Reshaping a nanobody interface with a YCII-related protein

A surface that mixes acidic side chains with hydrophobic ones poses a chemical problem: a binder must cover the nonpolar parts without stripping water from charges that it leaves unpaired. The site considered here, on a YCII-related domain-containing protein from Gryllotalpicola, spreads such a mixture across helices, strands and loops.

The target sequence is: MSERDERRPFLFLWTSDAGGEPEQPGDPGIHEWLAEGDATGAWQLGDPVAGATEARSVVRRGAEVVVTDGPFPEFKEWFYGFDVVLARNIDEAVDYASKHPLARHGRAYVLPTVALEG

The starting binder is a nanobody (VHH) with the sequence: QVQLVESGGGLVQAGGSLRLSCAASGRSVKLLPMGWFRQAPGKERESVAAISLIFGSTHYADSVKGRFTISRDNSKNTVYLQMNSLKPEDTAVYYCAASDKLSLTIRENFVYWGQGTQVTVSS

Here is the predicted structure of the unmutated complex.
């Protein structure tokens, strides 16, 4: 079995951050980040997302569905995008996330998935 | 990898308009800041305009502000440069470029380049 078969999915959520910094000399680029994820088989999928004004909030309250257009004031920062990444544990996932340019410019939330079976 | 193909250059009279296109292809091309640079004979290549989808932002060189507009059509992975009120000083080869990093203003971050398209503005 390859090491890839022992990994579990993590969700990376990339957001803006008021404390974000411009890139520094020597920071890895986006293509380097993706190439690493491909070479190790860690990166599964991901895309940028649209700005908050293009988003919808959907809730059901009693018998009604309520849909609200963005932006949403409860979010002080907004999402740039997401990735799904296979890693053995959260430390490995965090190490990979830390190399992405958005980890400096913005913020990464690294969310382990929870297995619902087995 | 990223491939960039420019089109839309040509000869135009001063005061006229021209629209350049850059068709982009490659993995995750929507993530990359993209821009236009130009090089006039005997001069260094200079930034003209850049755009980031992720940040929803643009940057323009002072010499083109108010005359040029950069835009992006993500459905076609195409970046446009609308050039209005053209001047003879705008004569140059225009290059489409894509950055591997996030800043729009750091020339060294632009690592993917098209072959260029000639724009000539006559008096």
């Amino acid at each position: 079995m390859s090491e890839r078969d022992e990994r579990r999915p993590f969700l990376f959520l990339w957001t803006s951050d008021a404390g974000g910094e411009p890139e520094q000399p020597g920071d890895p680029g986006i293509h380097e980040w993706l190439a690493e994820g491909d070479a190790t088989g860690a990166w599964q999928l991901g895309d940028p997302v649209a700005g908050a004004t293009e988003a919808r909030s959907v809730v059901r309250r009693g018998a009604e569905v309520v849909v609200t257009d963005g932006p949403f004031p409860e979010f002080k920062e907004w999402f740039y995008g997401f990735d799904v990444v296979l890693a053995r544990n959260i430390d490995e996932a965090v190490d990979y996330a830390s190399k992405h340019p958005l980890a400096r410019h913005g913020r990464a939330y690294v969310l382990p998935t929870v297995a619902l079976e087995g | 990898q990223v491939q960039l193909v420019e089109s839309g250059g040509g000869l135009v009279q001063a005061g006229g308009s021209l629209r350049l296109s850059c068709a982009a292809s490659g993995r995750s091309v929507k993530l990359l800041p993209m821009g236009w640079f130009r090089q006039a004979p005997g001069k260094e290549r200079e930034s003209v305009a850049a755009i980031s989808l992720i940040f929803g932002s643009t940057h323009y060189a002072d010499s083109v502000k108010g005359r040029f507009t950069i835009s992006r059509d993500n459905s076609k992975n195409t970046v446009y440069l609308q050039m209005n009120s053209l001047k003879p000083e705008d004569t140059a080869v225009y290059y489409c470029a894509a950055s591997d990093k996030l800043s729009l203003t750091i020339r060294e971050n632009f690592v993917y380049w098209g072959q260029g398209t000639q724009v000539t503005v006559s008096s």

All structures and binding outcomes here are computed by a model that assesses predicted interfaces, and none is measured. Residues are numbered sequentially along each chain, without an antibody numbering scheme. Each candidate is made from the running best, initially the starting nanobody, and compared with it.

The first candidate, R27W in CDR1, is disfavored by the calculation. The binder's R27 forms a salt bridge with target D38 and rests against target W43. With tryptophan there, the model cannot place the binder reliably, so there are no new contacts to interpret. A rigid indole may fit poorly where a flexible chain lay, but that is an inference. The starting design remains the running best.

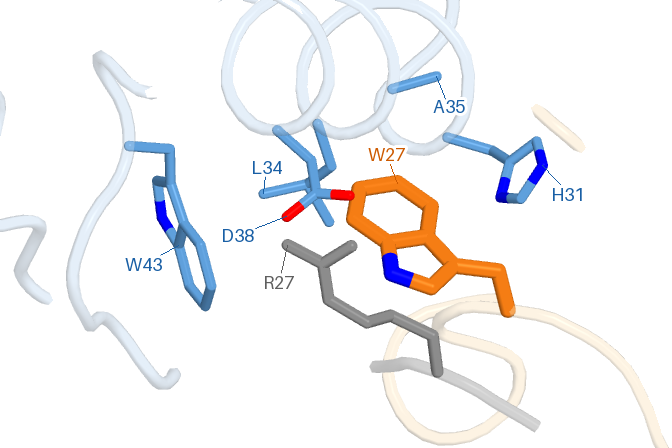
R27W is shown near target L34, D38 and W43, with the old side chain gray, the new one orange and the target's residues blue. Only one of the repeated predictions is pictured each time, with dashes for its possible hydrogen bonds; the discussion ignores those that don't recur across predictions.

Combining R27M with K101Y in CDR3 is predicted to be deleterious. Besides removing the arginine that pairs with target D38, this removes a lysine that lies against target E23 and G29 and hydrogen-bonds to the backbone of target D27. Losing both positive charges could be costly beside an acidic surface, but the modelled pose is uncertain and neither replacement can be singled out. Both are dropped.

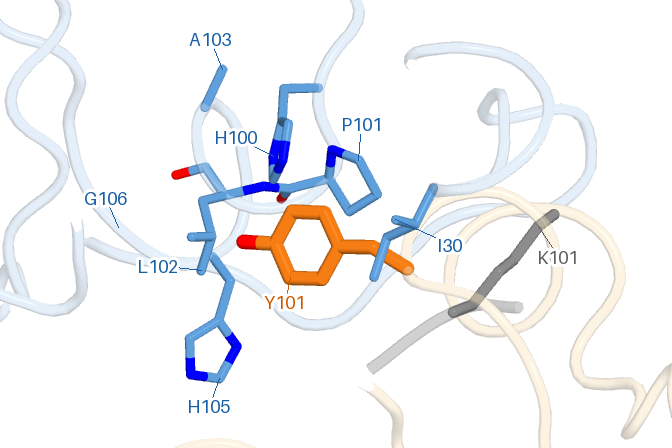
K101Y is shown near target I30, P101, L102 and H105, with the variant laid onto the earlier design's pose.

The CDR1 pair K30R and L31W is predicted to be beneficial. The binder's K30 only grazes target P48, whereas R30 packs against that proline and forms a salt bridge with target D47. The binder's L31 touches target I30 and P48; W31 keeps these neighbors and extends to target W14, D47, G81 and L102. The broad indole plausibly fills space that leucine leaves open, while arginine answers a nearby charge, although this candidate cannot separate the two effects. Binder D100 and K101 lose their packing against target G29. Both replacements enter the running best.

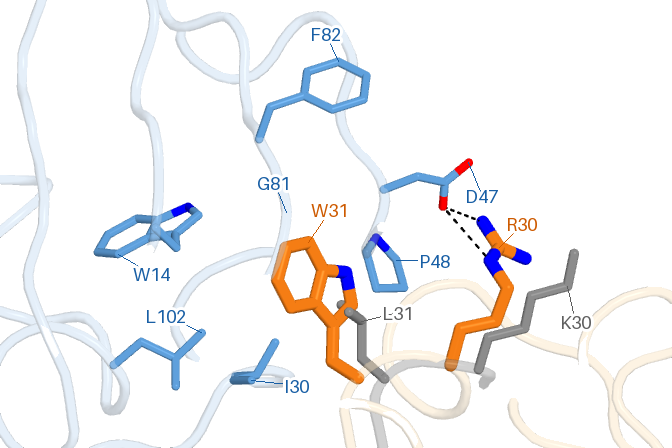
K30R and L31W are shown with target W14, I30, D47, P48, G81 and L102.

S28I is predicted to be neutral. The binder's serine lies against target H31, and isoleucine adds target I30 and L34 in the same helix. Elsewhere, binder I106 comes against target E23. A nonpolar side chain looks suited to these new helical neighbors, yet the added contacts bring no clear computed gain, a reminder that touching more need not mean fitting better. The running best keeps S28.

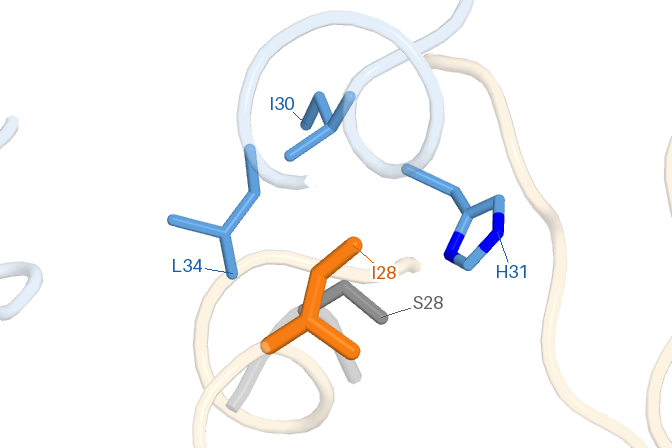
S28I is shown beside target I30, H31 and L34.

W31L, which restores the original leucine while retaining R30, is strongly disfavored by the calculation. The indole's spread of contacts around target W14, I30, P48 and G81 gives way to a complex with no dependable pose. Because only one position changes, this shows that the running best relies heavily on W31 in the model, and that R30 cannot compensate for its loss. The tryptophan stays.

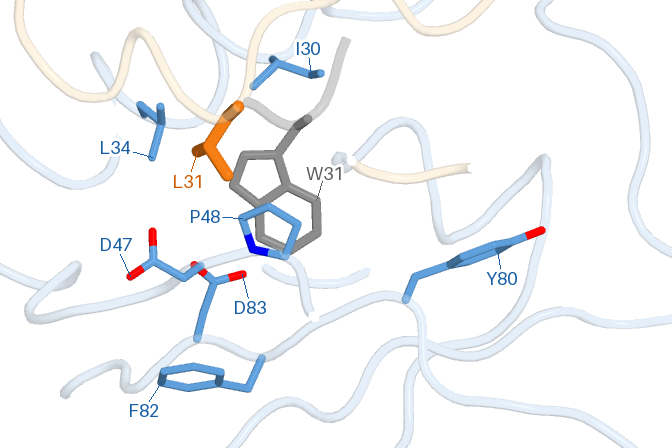
W31L is shown among target I30, D47, P48, Y80 and F82.

S28G is predicted to be advantageous. Glycine gives up the serine's contact with target H31 and only brushes target L34. The gains appear in CDR3, where binder D100 now packs against target G29 and H31, and binder K101 regains target G29. Glycine permits backbone shapes that serine and isoleucine resist, so it may let the loops settle more comfortably against the target. G28 joins R30 and W31 in the running best.

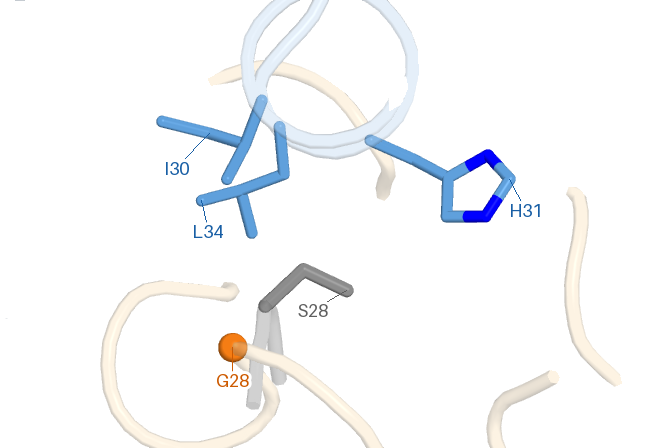
S28G is shown beside target I30, H31 and L34.

In CDR2, F55I is disfavored by the calculation. The binder's phenylalanine lies against target Y80, L102 and H105, while isoleucine reaches only the histidine. Both side chains are hydrophobic, so the likely difference is the reach and flat face of the aromatic ring. F55 is retained.

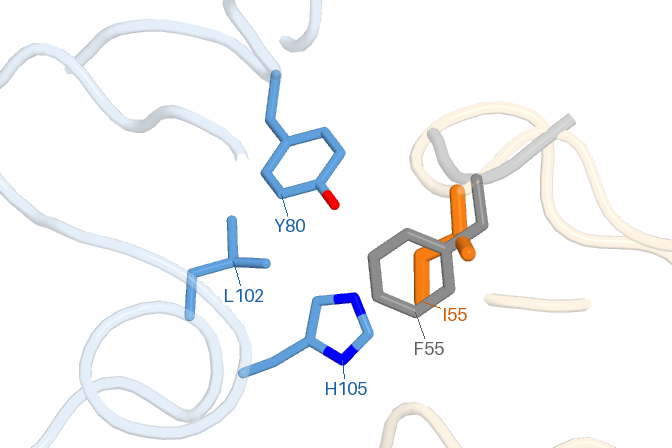
F55I is shown with target Y80, L102 and H105.

Pairing W31L with L102K in CDR3 is predicted to be severely damaging. The binder's L102 sits among target I30, P101, L102 and H105, and binder W31 also touches that target leucine. The candidate shrinks the indole and brings a charge to a largely nonpolar patch, and no reliable pose emerges. Since W31L alone already carries a large predicted penalty, the lysine's share is unknown. Neither replacement is kept.

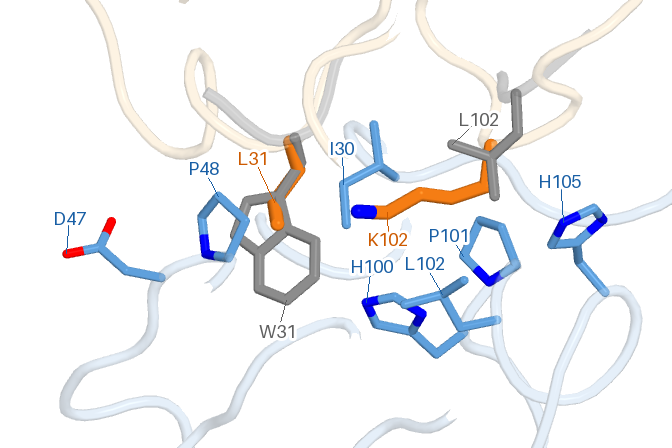
W31L and L102K are shown with target I30, D47, P48, P101, L102 and H105.

W31L by itself, now in the design containing G28, is predicted to be strongly deleterious. This time the contacts can be read. Binder W31 touches target W14, D47, P48, G81 and L102, whereas leucine meets only target I30 and P48. Binder R30 and I54 also slip off target P48, and new packing of binder R27 against target D38 and binder I54 against target Y80 does not compensate. The indole may therefore both cover the target and help position neighboring side chains. W31 remains.

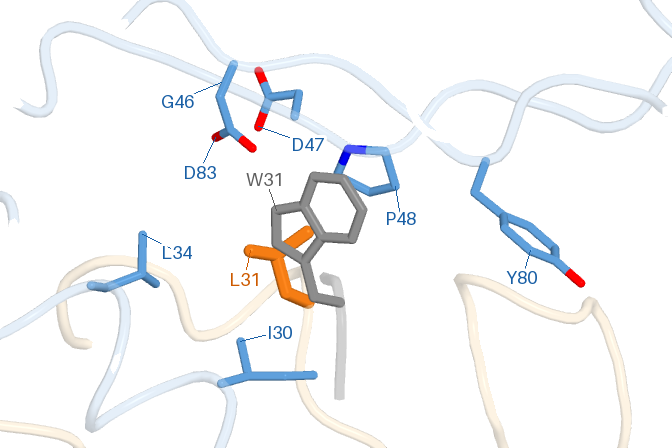
W31L is shown among target I30, G46, D47, P48 and Y80.

R30Y together with L32F is disfavored by the calculation. Tyrosine preserves the arginine's contact with target P48 but cannot form its salt bridge with target D47. Phenylalanine keeps the leucine's contact with target I30 and adds target P101, which binder L102 no longer touches; binder I54 also shifts from target P48 to Y80. The lost charge pair or competition for the proline could explain the result, and both replacements are set aside.

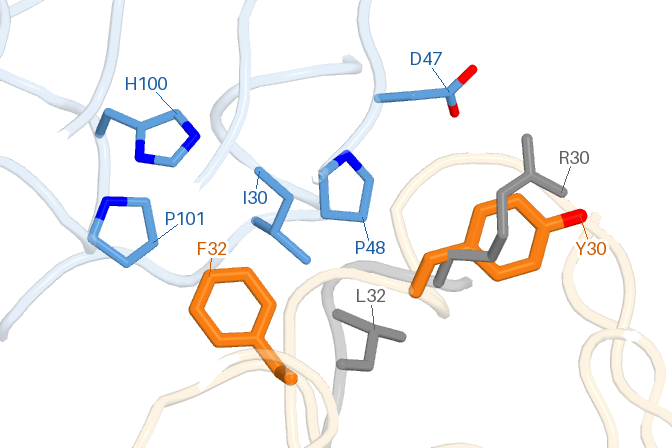
R30Y and L32F are shown with target I30, D47, P48 and P101.

The candidate carrying L53N and L102R is predicted to be highly damaging. Binder L53 has only a glancing contact with target P48, and asparagine makes no consistent contact at all. Binder R102 hydrogen-bonds to target H105 and, through its backbone, to target E23, against which it also packs. It abandons the leucine's packing with target I30, P101, L102 and H105. Binder N109 loses its hydrogen bond to target E23, while binder D100 gains one to the backbone of target E32. Uncovering the nonpolar patch seems the likeliest cost, though L53N may contribute. The running best is unchanged.

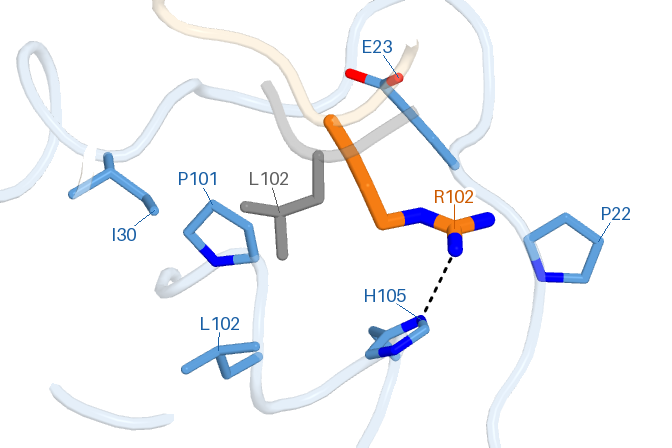
L102R is shown with target E23, I30, P101, L102 and H105.

W31F with L102P is heavily disfavored by the calculation. The original binder residues cover the areas around target P48 and P101, respectively, and without them the model finds no trustworthy arrangement. Phenylalanine offers less surface than tryptophan, and proline restricts the backbone and removes an amide hydrogen. Either could be responsible, so this does not establish whether phenylalanine alone would be tolerated. Neither is carried forward.

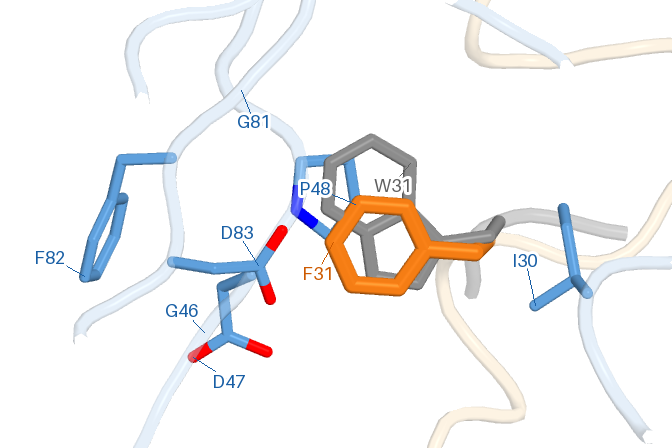
W31F is shown among target I30, D47, P48, G81 and F82.

D100Y in CDR3 is predicted to be strongly deleterious. The binder's aspartate nestles against target G29 and H31 and hydrogen-bonds to the backbone of that histidine. Tyrosine retains the main-chain hydrogen bond with target I30 but exchanges the other contacts for packing against target E32. A small carboxylate suits the exposed amide groups at the start of a helix, and the bulky phenol probably cannot fill that capping role. D100 stays.

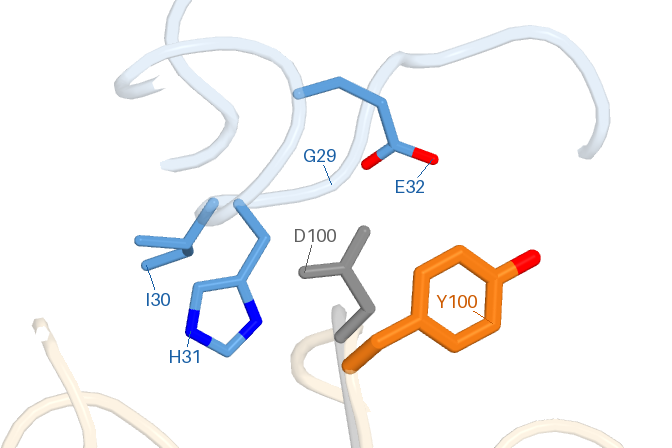
D100Y is shown beside target G29, I30, H31 and E32.

I54F combined with L102Y is predicted to be damaging. At binder position 54, phenylalanine keeps target L102 as a neighbor but trades target P48 for Y80. Binder Y102 preserves the leucine's packing partners and adds a backbone hydrogen bond to target E23. Meanwhile binder D100 gains contact with target I30, and binder F55 loses target H105. Two larger rings may crowd this shared patch, but their effects cannot be separated, and both are dropped.

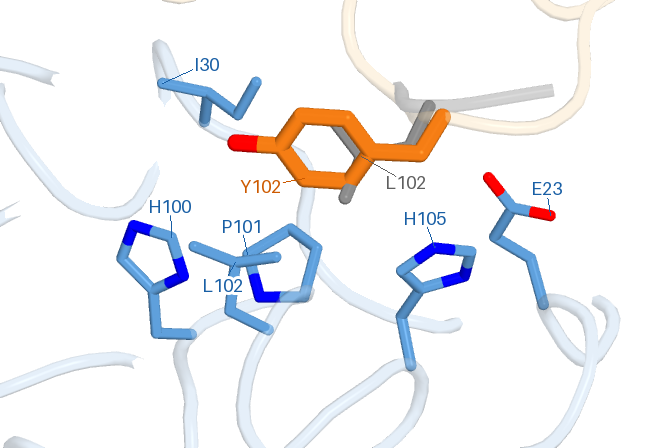
L102Y is shown with target E23, I30, P101, L102 and H105.

L102W alone is disfavored by the calculation. Like the binder's leucine, tryptophan touches target I30, P101 and L102, but it loses target H105 while gaining a backbone hydrogen bond to target E23. This patch appears to suit a compact aliphatic group better than a large ring. The running best keeps its leucine.

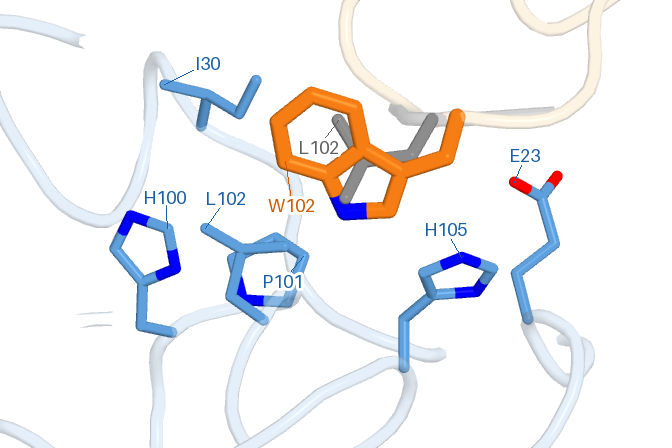
L102W is shown with target E23, I30, P101, L102 and H105.

Together, F55Y and Y112T are predicted to be severely deleterious. Binder Y55 holds on to target H105 but lacks the phenylalanine's contacts with target Y80 and L102, although binder I54 now reaches target Y80. In CDR3, binder Y112 rests against target H31, whereas threonine has no lasting target contact. The added hydroxyl at one position and the missing ring at the other are both plausible costs. Neither replacement is adopted.

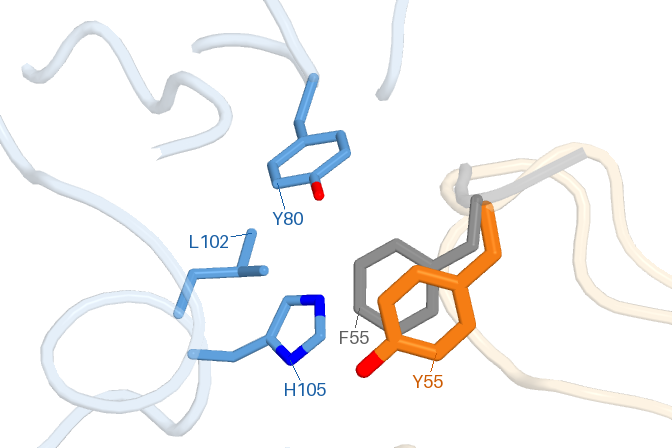
F55Y is shown with target Y80, L102 and H105.

R27L is favored by the calculation. Leucine gives up the arginine's salt bridge with target D38, but packs against that residue, keeps target W43 and adds target L34. Elsewhere, binder V2 meets target H31, binder W31 reaches target Y80, and binder D100 hydrogen-bonds to the backbone of target E32. Exposed salt bridges often contribute little because water competes for both charges, so a moderately sized hydrophobic group may be worth more here, fitting where tryptophan apparently does not. L27 enters the running best.

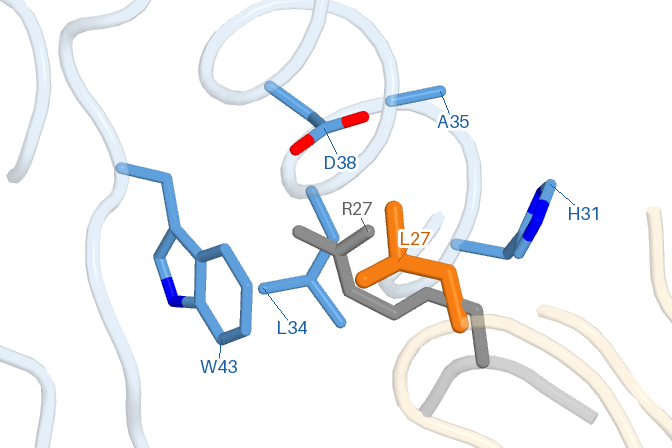
R27L is shown near target H31, L34, D38 and W43.

The overall best design carries R27L, S28G, K30R and L31W, all in CDR1, and is predicted to bind far better than the starting nanobody.

Its sequence is: QVQLVESGGGLVQAGGSLRLSCAASGLGVRWLPMGWFRQAPGKERESVAAISLIFGSTHYADSVKGRFTISRDNSKNTVYLQMNSLKPEDTAVYYCAASDKLSLTIRENFVYWGQGTQVTVSS

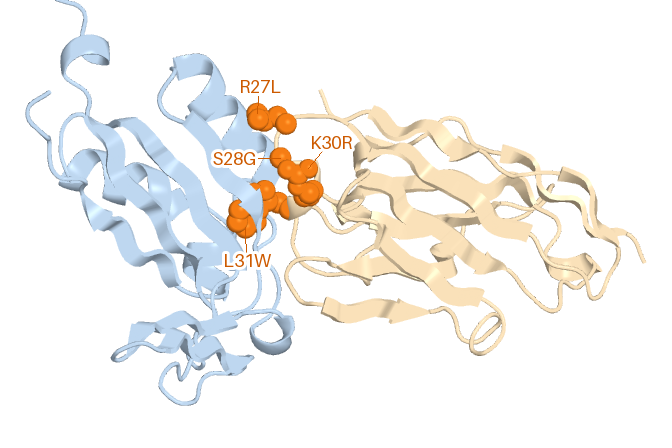
The whole final complex is shown with the target pale blue, the binder pale orange and the side chains that differ from the start as orange spheres.

The predictions favor a binder that matches side-chain shape to each nonpolar patch and places polar groups where they have partners. In CDR1, the clearest preference is for tryptophan at position 31, spanning target I30, P48, Y80, G81 and L102. Leucine at binder position 27 suits target L34 and W43, and glycine is preferred at 28. Binder R30 pairs with target D47, though its separate benefit is not established.

In the other loops, the predictions favor keeping binder F55 against target Y80 and H105, binder D100 at the start of the helix bearing target I30 and H31, and binder L102 in the patch around target P101 and L102. Binder L32, I54, K101, N109 and Y112 provide supporting contacts whose individual worth is untested. The clearest things to avoid in the binder are leucine at 31 and tyrosine at 100, followed by tryptophan at 27 or 102 and isoleucine at 55. Charge or proline at 102 is also suspect, although each appears only alongside another replacement.